# Editing a minibinder against a Bifidobacterium LuxR family regulator

The target is a LuxR family transcriptional regulator from Bifidobacterium.

Target sequence: MIGEHTPSLLLLDMSLEDIQGPSICRRIRRESSAFPVLAMTSFSLKLYAAKAKTAGAQGLVSKNVDEDLVQTVISVLRDGSMHGFESQQIAHIRIANEQTSIPQLTLREEEIINLCADEGLLDAEIADKLDISEATVRKHMQHVLQKLGARTSRQAVAIWLSPRSY

Starting binder: MNSASIEIQSDGTTYLVRVEKTDDENVYKVTLERGGKTYTFTLRDDGRDYELSIDDDGTVRLTPLEPFDDAPDAAAIAALFALAFFLN

Structure prediction before any mutation:
């Protein structure tokens, strides 16, 4: 209920436990360029950098409190974005203009592709972790492949985690 | 700018940290909102307050904030000190 007030910066958790984080960031950037979003994660920064960039974040940092977290927050407050990340305005324009061209994954589809991407799990391992059948996992992955225009799960992971434009 | 704020969204919980300068350049007014509660206190740089330091090897040391009824998570503490530094 704080969305009507404009903070100087939003620190947004994008961990696998909060699979809605990237969707929240994209929605904010679609609607506004008023403040920077700094994504944070308890997982690999290298793995999630592309996802954070594509979602329109101005930076990405580890969720652990250390010099990197504090310095990154200061840097984004001062400079607007980390090196390699889009400014608030550029991200807003890009995401606002592309909303209808990219199909959204369902929550279950996101869970499955994130498990594949982050932990390299096989279908059987994903099925066990989510307490569903292996056949159901394959069905969801087929929908992910179709929605992302990918021919393989490896290609889907690459598309899912990479920035759209170079 | 005399004040700045950070919103933190994690684990279905929203925190708001606001830091405002006062007439004393060593003193800041802090507001923390968490779980529908609002806490207001004064941050002082006089050896009794919480501080952020960075050791020679780059290790960040945080002296914990004095007494919230609930301990804030690490991100809220980092946000507090980043805002105080940014306003300086």
């Amino acid at each position: 209920m704080i969305g009507e007030h404009t903070p100087s910066l939003l620190l947004l958790d994008m961990s696998l436990e909060d699979i809605q984080g990237p969707s929240i960031c994209r929605r904010i950037r679609r609607e506004s360029s008023a403040f920077p979003v700094l994504a944070m994660t308890s997982f690999s920064l290298k793995l999630y950098a592309a996802k954070a960039k594509t979602a329109g974040a101005q930076g990405l940092v580890s969720k652990n409190v250390d010099e990197d977290l504090v310095q990154t927050v200061i840097s984004v407050l001062r400079d607007g974005s980390m090196h390699g990340f889009e400014s608030q305005q550029i991200a807003h324009i890009r995401i606002a203009n592309e909303q209808t061209s990219i199909p959204q994954l369902t929550l279950r589809e996101e869970e499955i592709i994130n498990l594949c991407a982050d932990e390299g799990l096989l279908d059987a391992e994903i099925a066990d972790k989510l307490d569903i059948s292996e056949a159901t996992v394959r069905k969801h992955m087929q929908h992910v492949l179709q929605k992302l225009g990918a021919r393989t799960s490896r290609q889907a992971v690459a598309i899912w985690l990479s920035p759209r434009s170079y | 700018m005399n004040s700045a704020s950070i919103e933190i969204q994690s684990d279905g919980t929203t925190y708001l940290v606001r830091v405002e300068k006062t007439d004393d350049e060593n003193v800041y007014k802090v507001t923390l909102e968490r779980g529908g509660k609002t806490y207001t206190f004064t941050l002082r740089d006089d050896g009794r307050d919480y501080e952020l330091s960075i050791d020679d090897d780059g290790t960040v040391r945080l002296t914990p904030l004095e007494p919230f009824d609930d301990a804030p998570d690490a991100a809220a503490i980092a946000a507090l000190f980043a805002l105080a530094f940014f306003l300086n």

All structures and binding effects here are computed predictions, and none comes from a lab measurement.

## Variant 1: L43V

Our model estimates that L43V greatly diminishes binding relative to the starting design, our current lead. Binder Leu43 sits in strand 4 with no lasting target contact, yet with valine there the complex cannot be placed reliably. Contacts don't explain this, though the shorter side chain may support the binder's own fold less well.

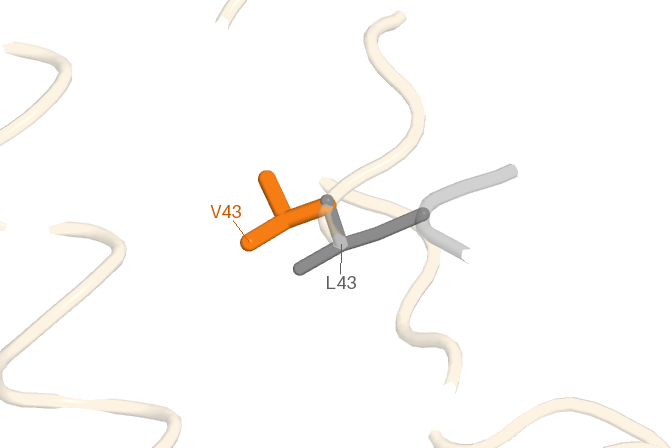
L43V, with no target residue near enough to draw; close-ups show old side chains in gray, new ones in orange and target residues in blue. In every panel, a dashed line is a polar contact in that particular model; the text goes by what most predictions agree on, which may be fewer bonds.

## Variant 2: I8S, L52Q, F86L

Now, when it comes to I8S, L52Q and F86L, predicted binding gets much worse, with no dependable pose. In the current lead, binder Ile8 in strand 1 rests against target Leu11, and Phe86 in the helix against target Leu77. Leu52, in strand 5, makes no steady contact. Shrinking both hydrophobic interface residues could be costly, but the edits can't be judged separately.

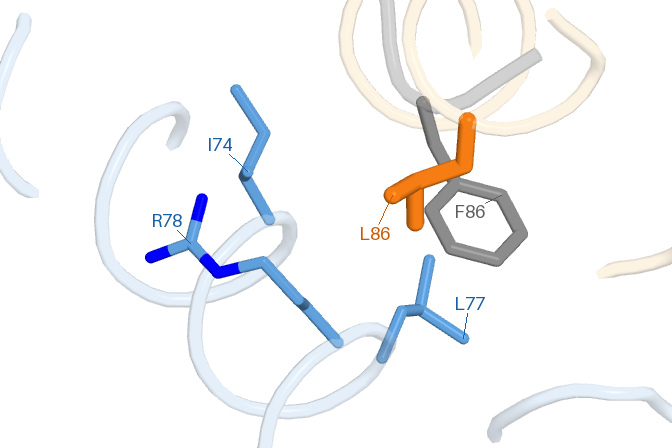
F86L beside target Ile74, Leu77 and Arg78.

## Variant 3: L83Y

If the binder undergoes L83Y, its complex with the target is predicted to form less readily. Leu83 in the helix only grazes target Leu77, whereas tyrosine reaches target Met40, Lys63, Val65 and Leu69 and hydrogen-bonds to the Lys63 backbone.

The pose shifts, though. Binder Ala76 now meets target Val73 and Ile74, and binder Leu80 meets Val65, while binder Ala74, Ala75 and Ala78 lose target Val65, Met40 and Leu69, respectively. The ring seems to win its contacts by unseating the helix.

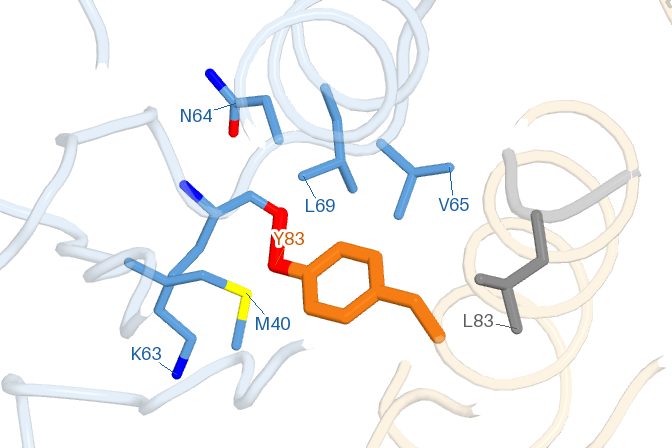
L83Y with target Met40, Lys63, Asn64, Val65 and Leu69, the old binder laid onto the new pose.

## Variant 4: S10A, A78W, F85W

The model estimates that S10A, A78W and F85W together weaken binding. Binder position 10, in strand 1, still touches target Asp13 but loses its hydrogen bond along with the hydroxyl. In the helix, Trp78 contacts target Asp66 and Val70 instead of Leu69, and Trp85 keeps phenylalanine's contact with target Ile74. Binder Ile6 gains target Leu11, while binder Ala75 loses Met40. Either the missing bond or the added bulk could be responsible.

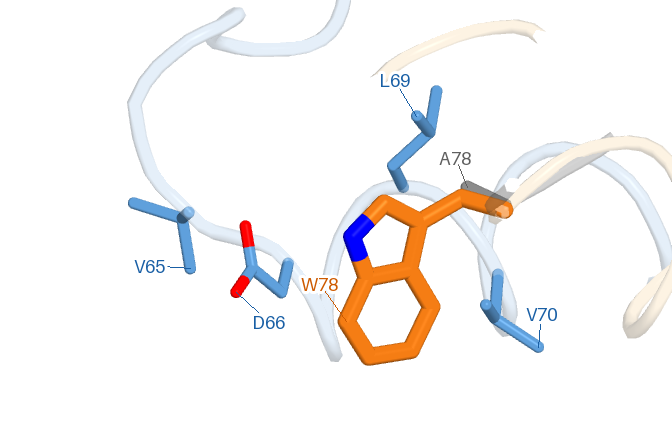
A78W among target Val65, Asp66, Leu69 and Val70.

## Variant 5: S10D, F86L

With S10D and F86L, predicted binding gets worse. Binder Asp10 trades serine's hydrogen bond to target Asp13 for a salt bridge with target Lys63, at the price of sitting near Asp13's like charge. The pose moves, and binder Asp11 exchanges its own charge conflict with Asp13 for a backbone hydrogen bond. Meanwhile, binder Leu86 fails to hold target Leu77 as phenylalanine does, so the loss may come from either end of the interface.

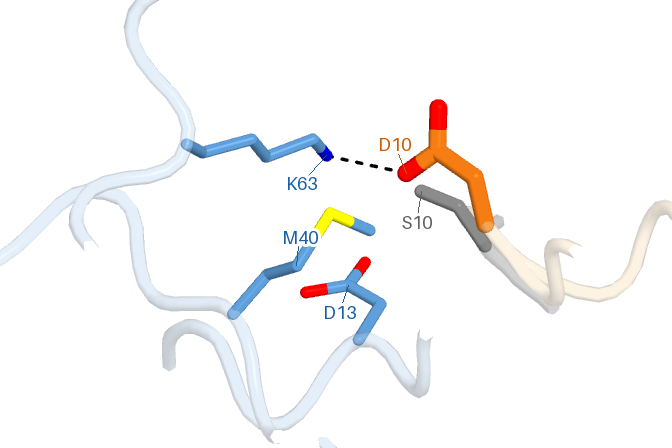
S10D near target Asp13, Met40 and Lys63.

## Variant 6: S10N, A82W

If the binder takes on S10N and A82W, the complex is expected to form far less readily, and no trustworthy arrangement emerges. Asparagine could in principle replace binder Ser10's hydrogen bond to target Asp13. Binder Ala82, however, lies against target Val73, where tryptophan may simply not fit. That is a guess, since both change together.

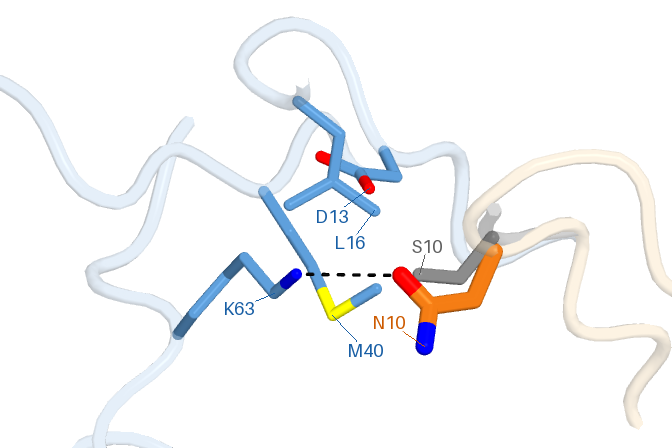
S10N with target Asp13, Leu16, Met40 and Lys63.

## Variant 7: S5K, I6Y, I54V

Our model estimates that S5K, I6Y and I54V sharply reduce binding, leaving the pose uncertain. In the current lead, binder Ser5 pairs through its backbone with target Ser8 and Leu9, and binder Ile6 leans on Leu9. Ile54, in strand 5, has no stable contact. Larger side chains might disturb this strand pairing, although trimming position 54 could also affect the fold.

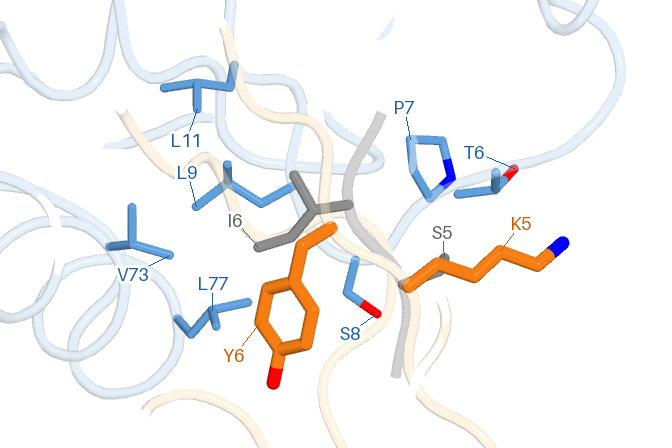
S5K and I6Y laid onto the earlier pose, near target Thr6, Pro7, Ser8, Leu9, Leu11, Val73 and Leu77.

## Variant 8: S5A, Y28V, F86Y

As for S5A, Y28V and F86Y, computed binding gets worse. Binder Ala5 keeps the backbone pairing but lacks the hydroxyl that bonds to the backbone of target Ser8. Tyr86 still contacts target Leu77, and binder Ile6 picks up target Leu11. Position 28, in strand 3, has no regular target contact either way. These modest differences don't identify a cause.

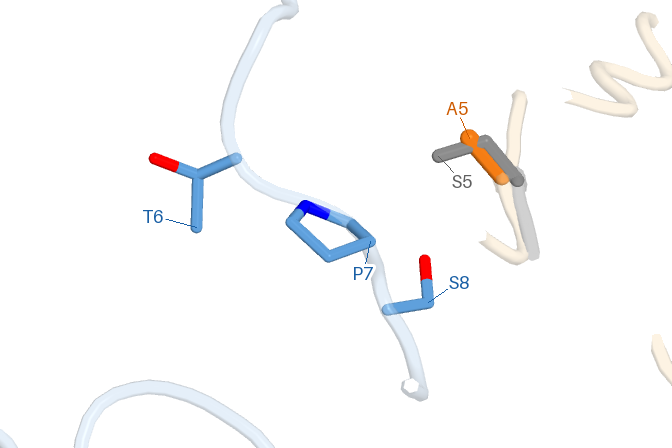
S5A alongside target Thr6, Pro7 and Ser8.

## Variant 9: Q9D

If the binder undergoes Q9D, the complex is predicted to form much less readily, with no convincing docking. Binder Gln9 makes backbone hydrogen bonds with target Leu11 and Asp13 while lying across Leu10 and Leu12. Aspartate is shorter, charged and a poor strand former, so it probably suits neither the pairing nor those greasy neighbors.

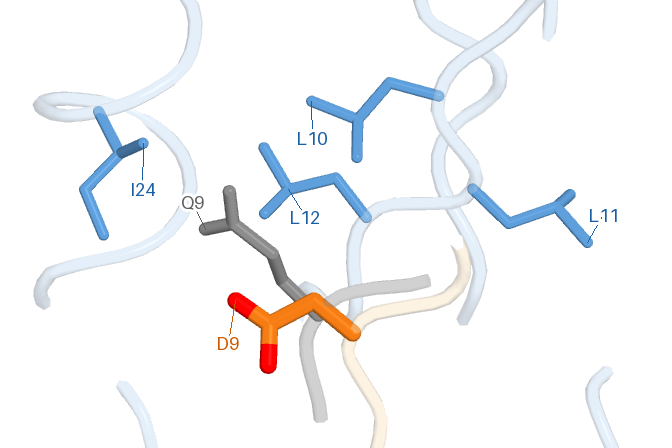
Q9D near target Leu10, Leu11, Leu12 and Ile24.

## Variant 10: E7A, I8F, F86V

The model estimates that E7A, I8F and F86V cut binding severely, and it cannot settle on a pose. Binder Glu7 pairs with the backbone of target Leu9 and Leu11 and covers Pro7 and Leu10, which alanine has little reach to do. Phe8 may crowd target Leu11, and Val86 may fall short of target Leu77. Any of these could contribute.

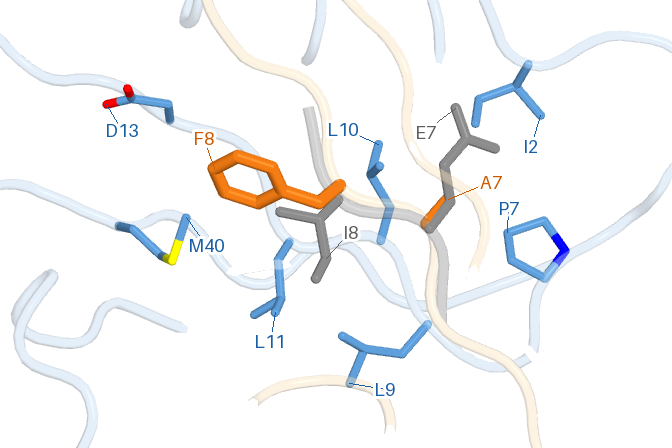
E7A and I8F with target Ile2, Pro7, Leu9, Leu10, Leu11, Asp13 and Met40.

## Variant 11: T14F, A82L

Now, when it comes to T14F and A82L, predicted binding gets far worse, without a reliable bound structure. Binder Thr14, in strand 2, has no persistent target contact, while binder Ala82 meets target Val73. As in variant 6, a larger residue at 82 accompanies a lost pose. That suggests a tight space, though neither variant tests it alone.

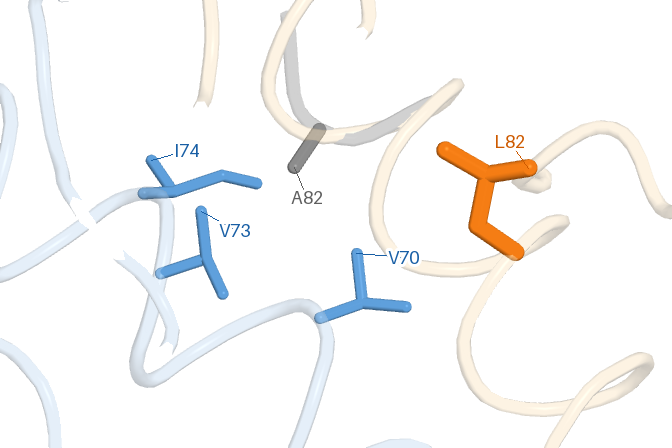
A82L laid onto the earlier pose, facing target Val70, Val73 and Ile74.

## Variant 12: I6W, L52N, A75T

Given I6W, L52N and A75T, the complex is expected to form far less readily, and its geometry is unresolved. In the current lead, binder Ile6 touches target Leu9 and binder Ala75 touches target Met40, while Leu52 holds no contact. Enlarging both contact residues may overfill the interface. The result at position 6 echoes variant 7, again with other edits mixed in.

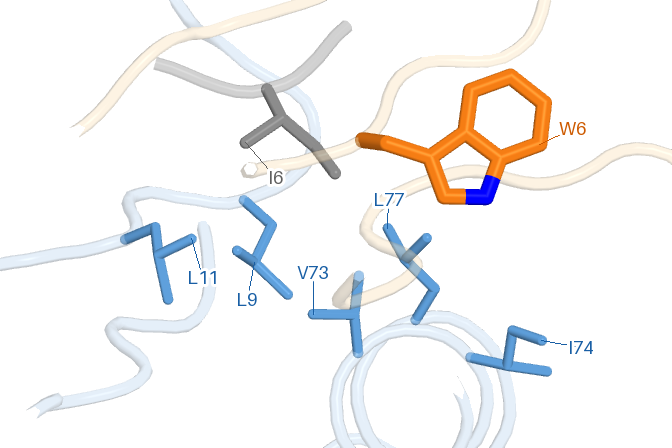
I6W laid onto the earlier pose, among target Leu9, Leu11, Val73, Ile74 and Leu77.

## Variant 13: L52R

Our model estimates that L52R boosts binding. Neither residue makes a steady target contact in this comparison, so contacts don't account for the gain. One possibility is that arginine's positive charge complements nearby target Glu67. Leucine is evidently not required here, which shifts some suspicion in variants 2 and 12 toward their other edits. This variant becomes the current lead.

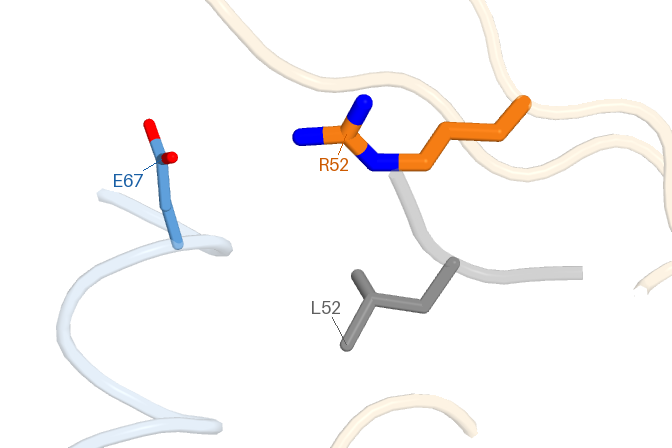
L52R and target Glu67, with the old binder laid onto the new pose.

## Variant 14: E7F, E66L

With E7F and E66L, predicted binding gets better. Binder Phe7 preserves the backbone pairing and the contact with target Pro7, and reaches target Ile2 in place of Leu10. Binder Gln9 also loses Leu10, while binder Ala82 gains target Val70. A nonpolar ring plausibly suits this patch better than glutamate's charge. Loop position 66 makes no lasting contact before or after, but could still contribute. Both edits join L52R in the current lead.

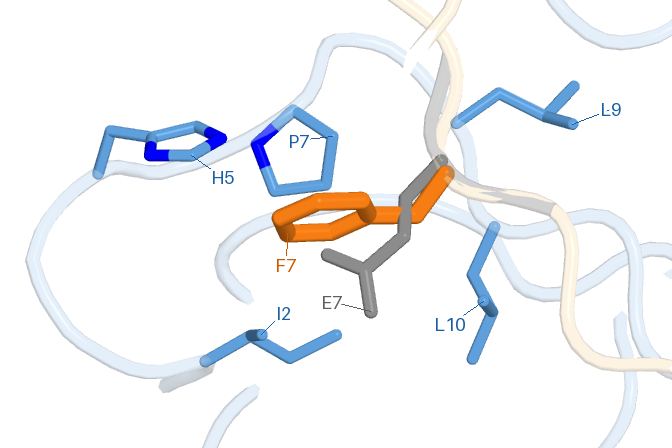
E7F near target Ile2, His5, Pro7, Leu9 and Leu10.

## Variant 15: F7L, S10D, L16F

If the binder undergoes F7L, S10D and L16F, the complex is predicted to form more readily. Binder Leu7 keeps target Ile2 and Pro7, adds Met1 and recovers Leu10, perhaps because it fits more flexibly than a ring. In strand 2, Phe16 reaches target His5, where leucine has no steady partner.

Binder Ser10 in the current lead hydrogen-bonds to target Asp13 and Lys63. Asp10 instead forms a salt bridge with Lys63 and touches Met40, despite the like charge on Asp13. Binder Asp11 gains a backbone bond to Asp13, and binder Phe86 adds target Arg78.

S10D also appears in variant 5, so F86L may be the liability there, although the backgrounds differ. All three edits carry forward, with the credit unassigned.

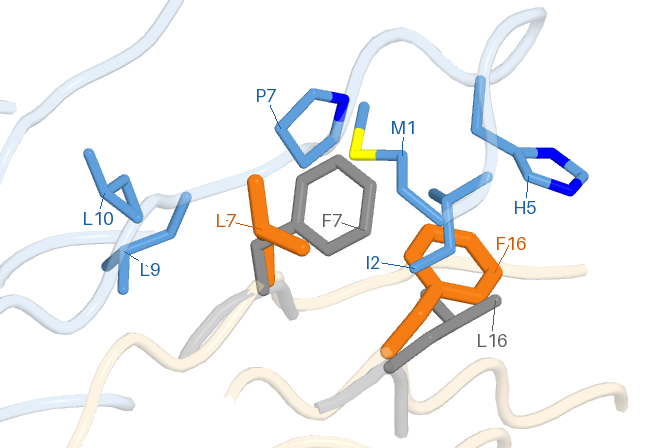
F7L and L16F with target Met1, Ile2, His5, Pro7, Leu9 and Leu10.

## Variant 16: D69K, L87Q

The model estimates that D69K and L87Q greatly weaken binding. Neither binder position, 69 in a loop or 87 in the helix, holds a target contact before or after. Yet the pose shifts, and binder Ala75, Ala78 and Ala82 lose target Met40, Leu69 and Val70, respectively. The effect looks indirect, perhaps through how the binder supports its helix.

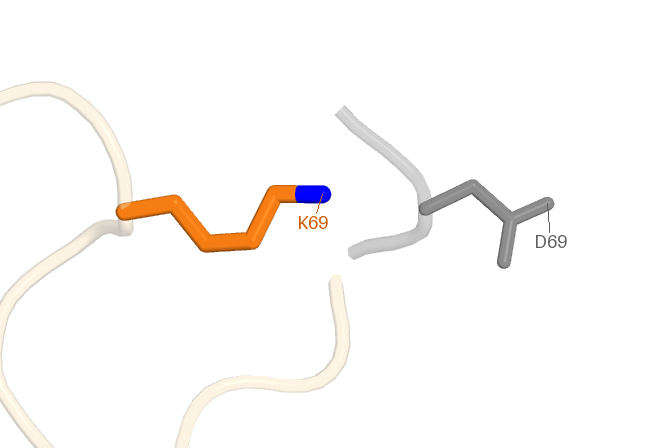
D69K with the old binder laid onto the new pose and no target residue near enough to draw.

## Variant 17: A4P, D11E

When it comes to A4P and D11E, predicted binding stays about where it was. Binder Pro4, like alanine, only brushes target Ser8, which also gains a contact from binder Met1. In the loop after strand 1, the longer Glu11 keeps the backbone bond to target Asp13 and adds a salt bridge with Lys63. It remains near Asp13's negative charge, which may limit the benefit. Neither edit is kept.

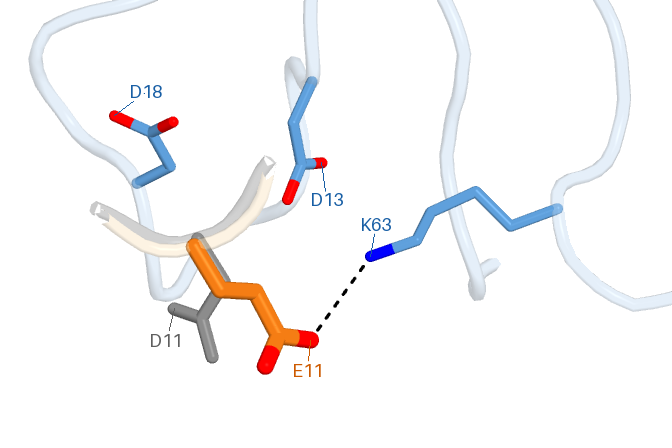
D11E near target Asp13, Asp18 and Lys63.

## What the predictions favor

The best design is variant 15, which carries E7L, S10D, L16F, L52R and E66L relative to the start. It is predicted to bind far better than the starting design, with a confidently modelled interface.

Final binder: MNSASILIQDDGTTYFVRVEKTDDENVYKVTLERGGKTYTFTLRDDGRDYERSIDDDGTVRLTPLLPFDDAPDAAAIAALFALAFFLN

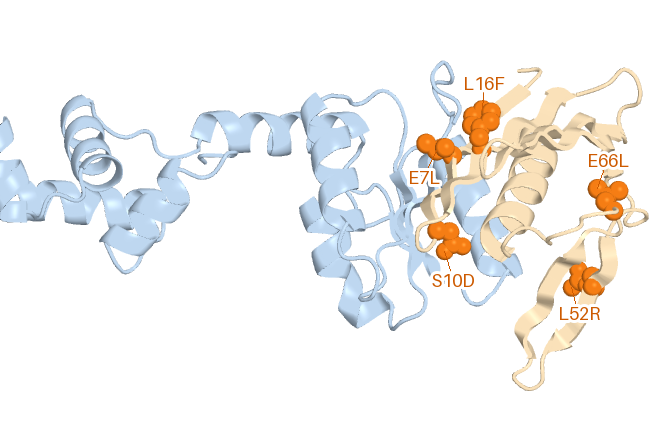
The final complex, with the target in pale blue, the binder in pale orange and side chains that differ from the start as orange spheres.

The predictions favor a binder strand whose positions 5, 7 and 9 pair with the target backbone from Ser8 to Asp13. Binder Ile6 and Ile8 cover target Leu9 and Leu11, and Gln9 lies on Leu12. A hydrophobic residue at 7, leucine in the best design, works with Phe16 to engage the target's N-terminal loop.

Along the binder's helix, the models favor alanine at 75, 78 and 82, close against target Met40, Leu69, Val70 and Val73. These are followed by phenylalanines, with Phe85 on target Val70 and Ile74 and Phe86 on Leu77 and Arg78.

Complementary charges flank this core. In the final model, binder Asp10 forms a salt bridge with target Lys63, and binder Arg52 now shows one with target Glu67. Binder Val60 also touches Glu67, and Leu62 makes a backbone hydrogen bond to target Asp66.

The clearest things to avoid, each predicted to hurt on its own, are aspartate at binder position 9, tyrosine at 83 and valine at 43. Combined edits also argue, less firmly, against large aromatics at 6, bulkier residues at the helix alanines and smaller ones at 86. Even positions with no target contact deserve care, since changing them can disrupt the modelled pose.